Q: The target is a CID domain-containing protein from Bilateria, possibly just one domain of it.

Target sequence: MDVVKSFNDELSGIYEAKPPISRAKMSSLTKKAIKGIKFYKHIVQSVEKFVQKCRPEYKVPGLYVIDSVVRQSRHQFGAEKDVFMPRLCKNIITTFQHIYKCPEETSRRR

Starting minibinder sequence: MSLLERAAERFFEAAEEYQEAERRYEEEEEEDEEEEERLRGLAEDIFEALQFFLEALAEDEDVPEYVREQAREYLEEGEEEER

The predicted pose of the binder on its target:
């Protein structure tokens, strides 16, 4: 659980940094998520909540975090052992809708 | 239809198919390797569509320039990691 807290703290730190998100920050978040693979359900939940609650200018950075974690996990553990991609897929429609609502609304995240 | 809208449609189609397949599989009492492989392929389709969405963000005229610039930087960073 300490690793989940560390990930959550760094994720929340995105609000203090203006986009674009630095390469170092993205790499650090990704490494923490992978290090916390034992608690992947909590890690995914944290990212999903971040995307849901964050200001519009941080929605796309949230999608980058998702993409980066999945890519690294599949690279490191292989497609059959990666737990992040299938776990994210369970709620991915809802998560994506927080990022993209163009057909029903002109107020897109941007 | 813009590239962004096409990417979003592709995403929703893949995601809806994945969630329906997962729902049916959870109702099965036995493991089914073929269906697990099918679910994995659908998940890959979802994330491929997300990748297209990120690429479309870099070029869509209705997307704020700051967002387009950020998308380009992210995509370029991924390419450099393949060296």
């Amino acid at each position: 659980m300490d690793v989940v807290k560390s990930f959550n703290d760094e994720l929340s730190g995105i609000y203090e940094a203006k986009p674009p998100i630095s390469r170092a920050k993205m790499s650090s978040l990704t490494k923490k998520a992978i290090k916390g693979i034992k608690f992947y359900k909590h890690i995914v939940q944290s990212v999903e909540k971040f995307v849901q609650k964050c200001r519009p200018e941080y929605k796309v950075p949230g999608l980058y975090v998702i993409d980066s974690v999945v890519r690294q996990s599949r690279h490191q553990f292989g497609a059959e052992k990666d737990v992040f991609m299938p776990r994210l897929c369970k709620n991915i429609i809802t998560t994506f809708q927080h990022i993209y609502k163009c057909p029903e609304e002109t107020s897109r995240r941007r | 239809m813009s590239l962004l809208e096409r990417a979003a449609e592709r995403f929703f189609e893949a995601a809806e198919e994945y969630q329906e397949a997962e729902r049916r599989y959870e109702e099965e009492e036995e493991e089914d390797e073929e269906e697990e492989e099918r679910l994995r392929g659908l998940a890959e389709d979802i994330f491929e569509a997300l990748q297209f969405f990120l690429e479309a963000l870099a070029e869509d005229e209705d997307v704020p320039e700051y967002v387009r610039e950020q998308a380009r930087e992210y995509l370029e960073e991924g390419e450099e990691e393949e060296r």

A: All structures and effects on binding described here are computed, with none measured in an experiment.

Q: What happens when the binder takes Arg40 to Tyr, Leu54 to Phe and Tyr74 to Arg?

A: The calculation favors this mutant, making it the best design so far. On helix 2, Tyr40 hydrogen-bonds to target Asp82 and reaches target Met85 and Pro86, while Phe54 keeps leucine's partners. On helix 3, binder Arg74 turns a hydrogen bond with target Asp67 into a salt bridge, despite the like charge of target Arg71 nearby. No single mutation can be credited.

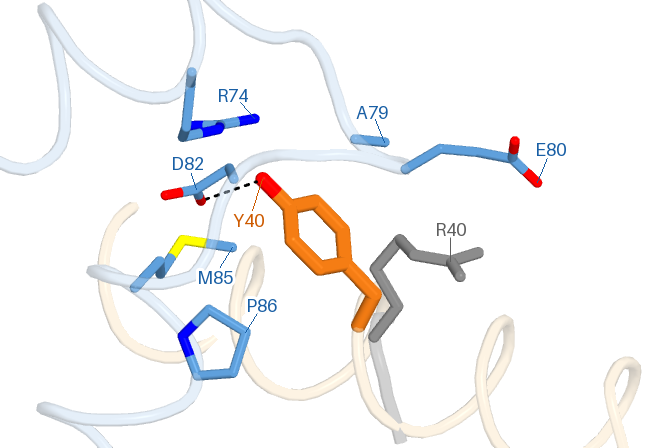
Arg40 to Tyr, with the old side chain gray, the new one orange, and target residues including Asp82, Met85 and Pro86 blue. Throughout, dashed lines are the polar contacts of just the one model drawn; the text goes by what most predictions agree on, which may be fewer bonds.

Q: Building on that, what about Leu57 to Val in helix 2?

A: It is expected to reduce affinity, so leucine stays. Leu57 rests against target Val60, whereas valine, probably too short to reach it, only grazes target Tyr64.

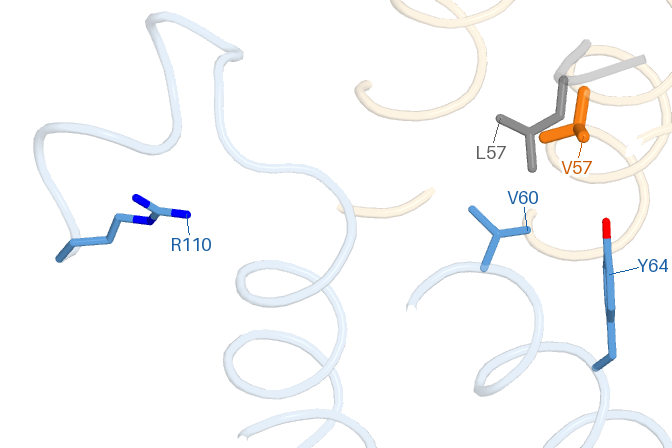
Leu57 to Val, with target Val60 and Tyr64.

Q: And Phe53 to Asp, a turn earlier?

A: The predicted effect is strongly negative, and the mutation is dropped. Phe53 sits among target Leu63, Phe96 and Tyr100, a hydrophobic patch where burying a carboxylate would likely be costly. The mutant cannot be placed reliably on the target, so its contacts are unknown.

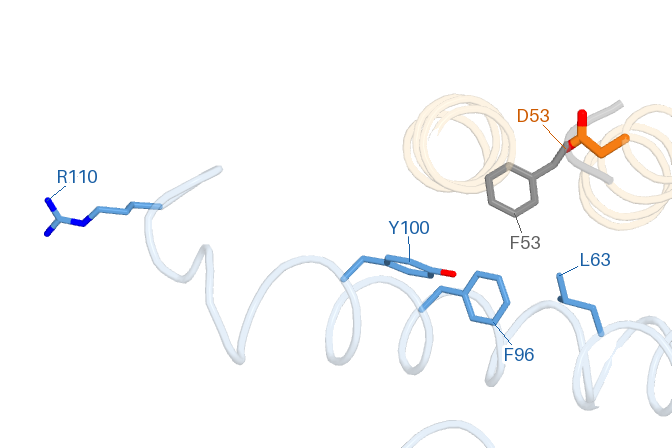
Phe53 to Asp, with target Leu63, Phe96 and Tyr100.

Q: How does Phe47 to Leu fare on the same helix?

A: The modelled interaction gets stronger, and Leu47 is carried forward. It keeps target Val70 and Met85 and trades target Ile66 and Cys89 for target Arg74. Elsewhere, the salt bridges to target Lys90 and the hydrogen bond to target Asp82 disappear. The smaller side chain may let the helix settle better, but the contacts do not clearly explain the gain.

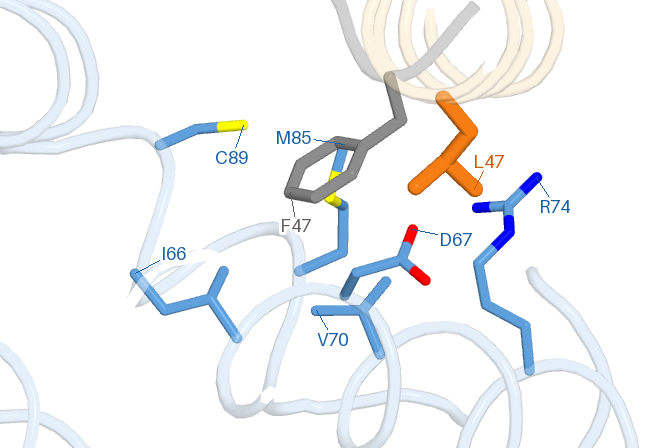
Phe47 to Leu, with target Ile66, Val70, Arg74, Met85 and Cys89.

Q: What does Tyr40 to Met do?

A: Predicted affinity is about the same, and Tyr40 stays. Both side chains lie against target Ala79 and Glu80, suggesting that this loop does not require a ring.

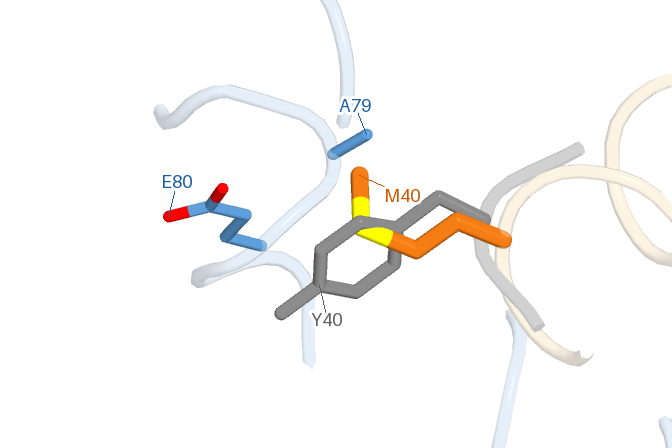
Tyr40 to Met, beside target Ala79 and Glu80.

Q: What about Gln19 to His, Glu22 to Val and Leu50 to Ala together?

A: They are heavily disfavored by the calculation and set aside, with no dependable bound structure. On helix 1, Gln19 hydrogen-bonds to the backbone of target Cys89, while Glu22 only brushes target Pro86. Leu50, on helix 2, covers target Leu63 and Asp67. Losing that bond or that cover could matter, but the effects cannot be separated.

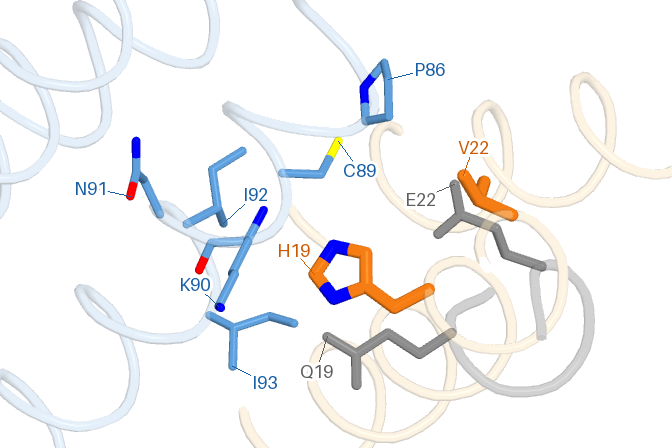
Gln19 to His and Glu22 to Val, with target Pro86, Cys89 and Ile93.

Q: And Ala43 to Val, Phe54 to Asn and binder Arg74 to Lys?

A: The modelled interaction gets weaker, so none is kept. Val43 still touches target Met85, and Lys74 preserves the salt bridge to target Asp67. Asn54 hydrogen-bonds to target Tyr64 but gives up the ring's contacts with target Leu63 and Asp67, a plausible though unproven cause.

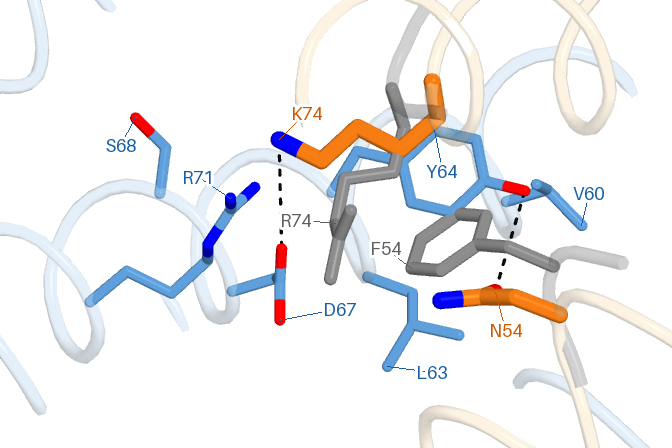
Binder Arg74 to Lys and Phe54 to Asn, with target Leu63, Tyr64 and Asp67.

Q: What follows from Ala15 to Asp in helix 1?

A: It is expected to reduce affinity sharply, and alanine stays. Both residues contact target Ile93, but with aspartate the binder shifts and its Gln19 loses the hydrogen bond to target Cys89. A larger, charged group probably fits poorly against that nonpolar isoleucine.

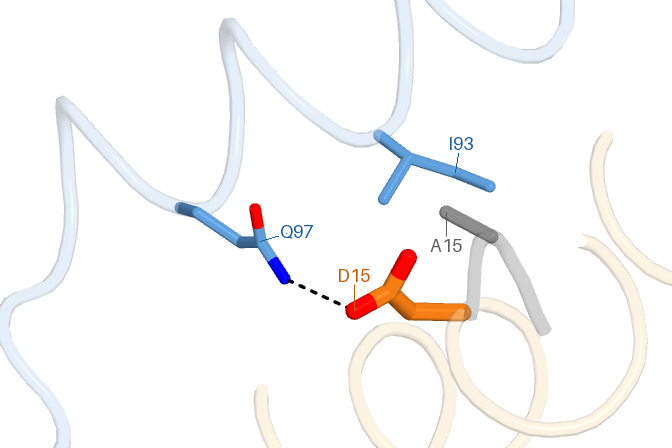
Ala15 to Asp near target Ile93 and Gln97, with the old binder laid onto the new pose.

Q: What about Phe11 to Leu, a turn away?

A: The predicted effect is neutral, and Phe11 remains. Leucine keeps target Phe96 but loses target Ile92, so that extra reach seems dispensable.

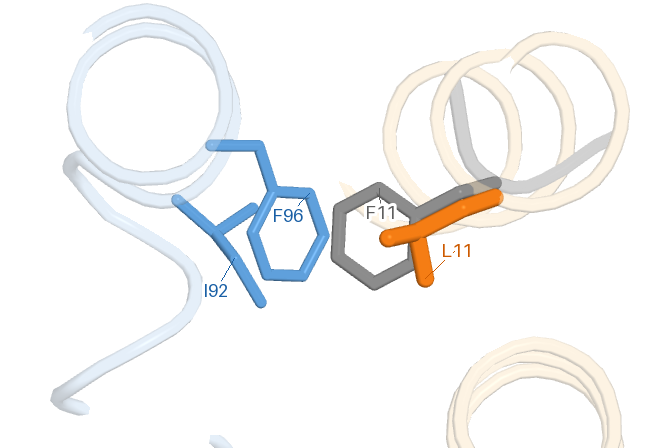
Phe11 to Leu, with target Ile92 and Phe96.

Q: How does Glu73 to Trp in helix 3 turn out?

A: It is expected to enhance affinity and joins the best design so far. Glutamate leans on target Arg23, whereas tryptophan spreads over the target loop of Pro20, Ile21 and Ser22. Its broad ring likely buries more surface, and proline is a good partner for aromatics.

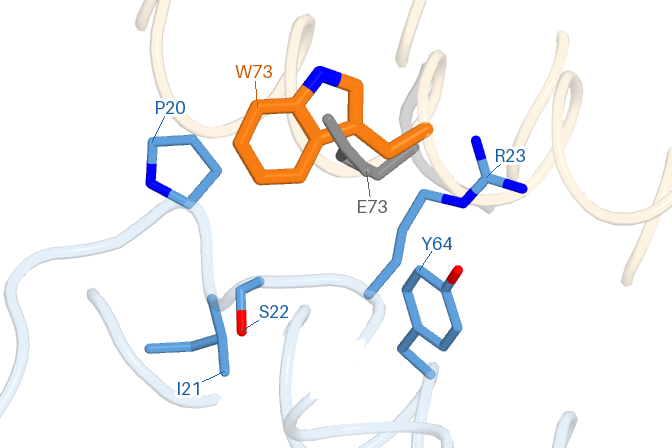
Glu73 to Trp, with target Pro20, Ile21, Ser22 and Arg23.

Q: What of Phe12 to Tyr, Ile46 to Glu and Glu77 to Lys?

A: The calculation strongly disfavors this mutant, which has no trustworthy placement and is discarded. Phe12 lies against target Ile93, Phe96 and Gln97, and Ile46 against target Met85. Glu77 hydrogen-bonds to target Tyr64 and forms a salt bridge with target Arg71. Adding charge at a nonpolar contact and reversing it beside an arginine are both plausible liabilities.

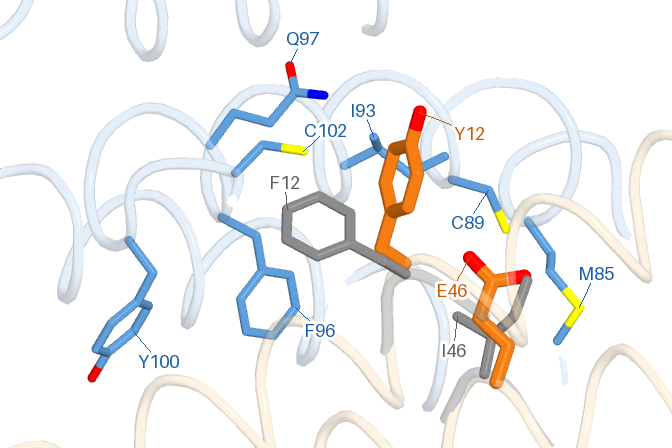
Phe12 to Tyr and Ile46 to Glu, with target Met85, Ile93, Phe96 and Gln97.

Q: And Tyr66 to His in helix 3?

A: The modelled interaction is essentially unchanged, so histidine is not adopted. Its smaller ring meets the same target residues, Pro19 and Glu57.

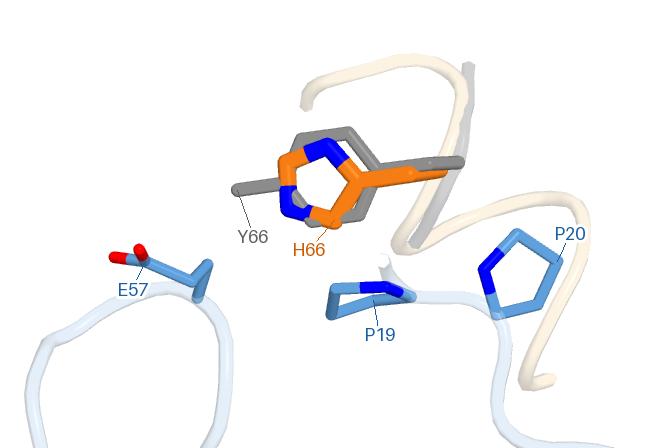
Tyr66 to His, with target Pro19 and Glu57.

Q: What happens with Leu50 to Ile, Tyr66 to Ala and Gly78 to Ile?

A: The predicted effect is positive, and all three are carried forward. Ile50 retains target Leu63 and Asp67, while Ala66 keeps target Pro19 but loses target Glu57. On helix 3, Ile78 reaches target Arg71 where glycine had no steady partner, and binder Glu77 gains a salt bridge to target Arg23. Replacing glycine may also stabilize the helix, though its share is not isolated.

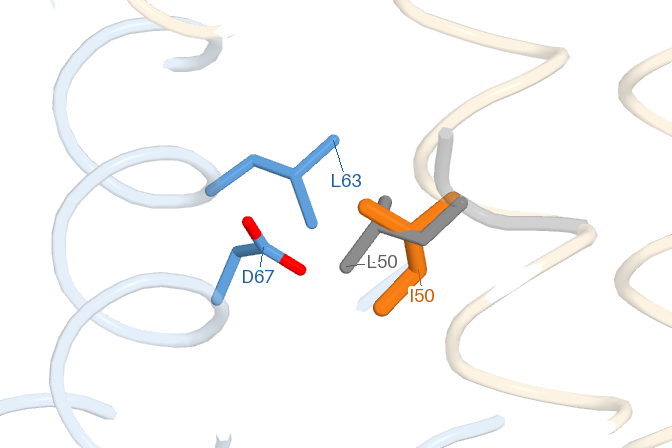
Leu50 to Ile, with target Leu63 and Asp67.

Q: How about Glu44 to Tyr, Phe53 to Leu and Ala66 to Asp?

A: This combination is disfavored by the calculation and left behind. Tyr44, on helix 2, replaces a salt bridge to target Arg74 with a glancing touch. Leu53 keeps target Phe96 but loses target Leu63 and Tyr100, while Asp66 still meets target Pro19. Either loss could contribute.

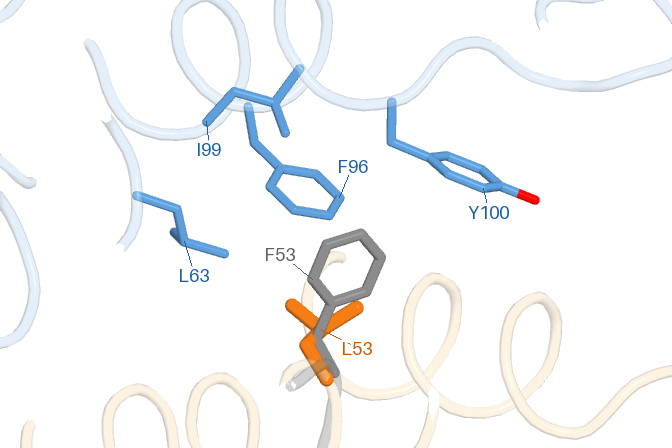
Phe53 to Leu, with target Leu63, Phe96 and Tyr100.

Q: What does Phe54 to Ile do alone?

A: The modelled interaction weakens, so Phe54 stays. Its ring spans target Leu63, Tyr64 and Asp67, while isoleucine reaches only Tyr64. The original leucine also spanned them, so the problem may be isoleucine's branching near the backbone.

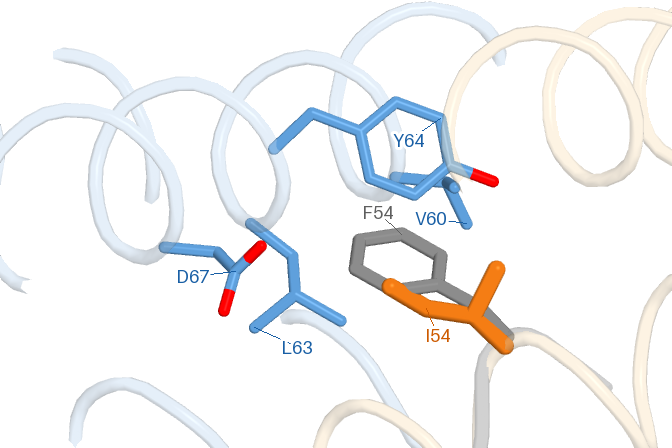
Phe54 to Ile, with target Leu63, Tyr64 and Asp67.

Q: And Ile50 to Val, Phe53 to Tyr and Phe54 to Tyr?

A: Little change in affinity is expected, and the best design so far stands. Val50 and Tyr53 keep their predecessors' partners, and Tyr54 hydrogen-bonds to target Asp67 and the backbone of target Tyr64. Binder Trp73 loses target Ile21 and Arg23, so gains and losses may cancel.

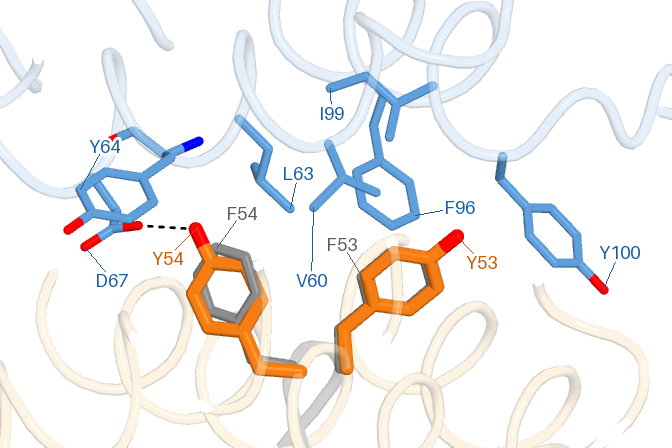
Phe54 to Tyr and Phe53 to Tyr, with target Leu63, Tyr64, Asp67 and Phe96.

Q: What about Tyr18 to Gln in helix 1?

A: The predicted effect is large and negative, so tyrosine is retained. Both residues touch target Cys89, though binder Glu16 loses target Ile93 and binder Tyr40 loses a backbone hydrogen bond to target Arg74. The ring may help seat the binder, but the contacts do not explain so large a drop.

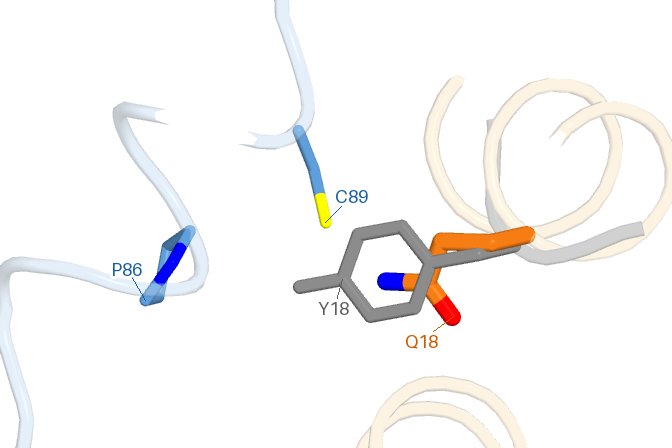
Tyr18 to Gln, with target Pro86 and Cys89.

Q: How does Gln70 to Leu in helix 3 fare?

A: It is expected to reduce affinity and is not kept. Leucine preserves contact with target Val60, Pro61 and Tyr64, but loses target Pro20 and the hydrogen bond to the backbone of target Ile21. Glutamine's amide probably anchors that loop as a hydrocarbon cannot.

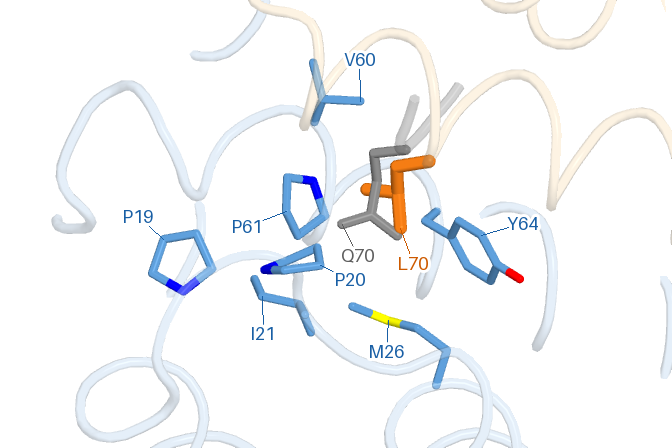
Gln70 to Leu, with target Pro20, Ile21, Val60, Pro61 and Tyr64.

Q: And Phe12 to Tyr, Tyr40 to Leu and Val67 to Ala?

A: The calculation shows no clear preference, so none is adopted. Tyr12 adds contact with target Cys102 and a hydrogen bond to the backbone of target Tyr100. Leu40 keeps target Ala79 and Glu80 but lacks the backbone bond to target Arg74. Ala67 still meets target Val60, while binder Phe54 loses target Tyr64. These changes may offset one another.

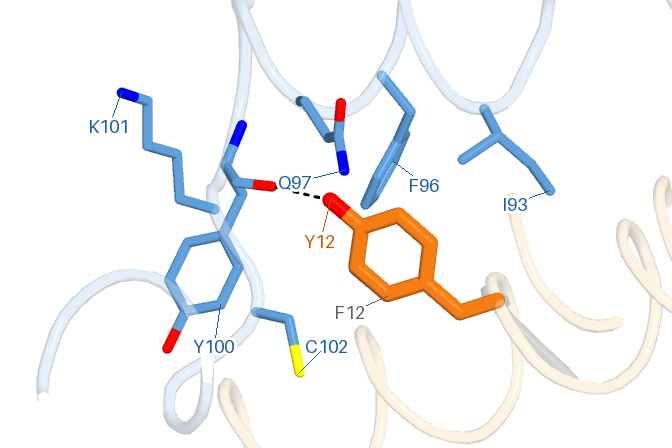
Phe12 to Tyr, with target Phe96, Tyr100 and Cys102.

Q: Which design is best overall?

A: It carries Tyr40, Leu47, Ile50, Phe54, Ala66, Trp73, Arg74 and Ile78, and the calculation favors it greatly over the start.

Final sequence: MSLLERAAERFFEAAEEYQEAERRYEEEEEEDEEEEERLYGLAEDILEAIQFFFEALAEDEDVPEAVREQARWRLEEIEEEER

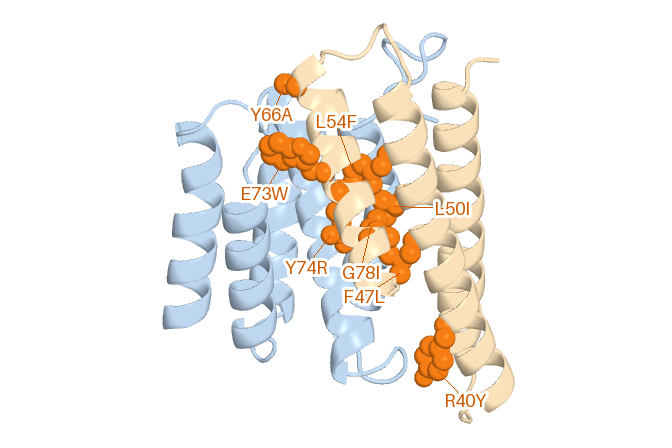
The final complex, with the target pale blue, the binder pale orange and side chains that differ from the start as orange spheres.

Q: What does this target want from a binder?

A: The predictions favor a nonpolar face on helix 2: aromatic rings at 53 and 54 over target Leu63, Tyr64 and Phe96, leucine at 47 and 57, and probably aliphatic side chains at 46 and 50. On helix 1, they favor small Ala15 against target Ile93 and Tyr18 against target Cys89. On helix 3, they favor the amide of Gln70 and the broad ring of Trp73 at the target's Pro20 loop.

Salt bridges from binder Glu44, Arg74 and Glu77 to target Arg74, Asp67 and Arg23, respectively, accompany the best prediction, as does binder Ile78, though none is tested alone. Binder positions 11, 40 and 66 appear tolerant. The predictions argue against aspartate at 15 or 53, glutamine at 18, side chains with less reach at 54 or 57, and trading the hydrogen bond at 70 for a purely nonpolar contact.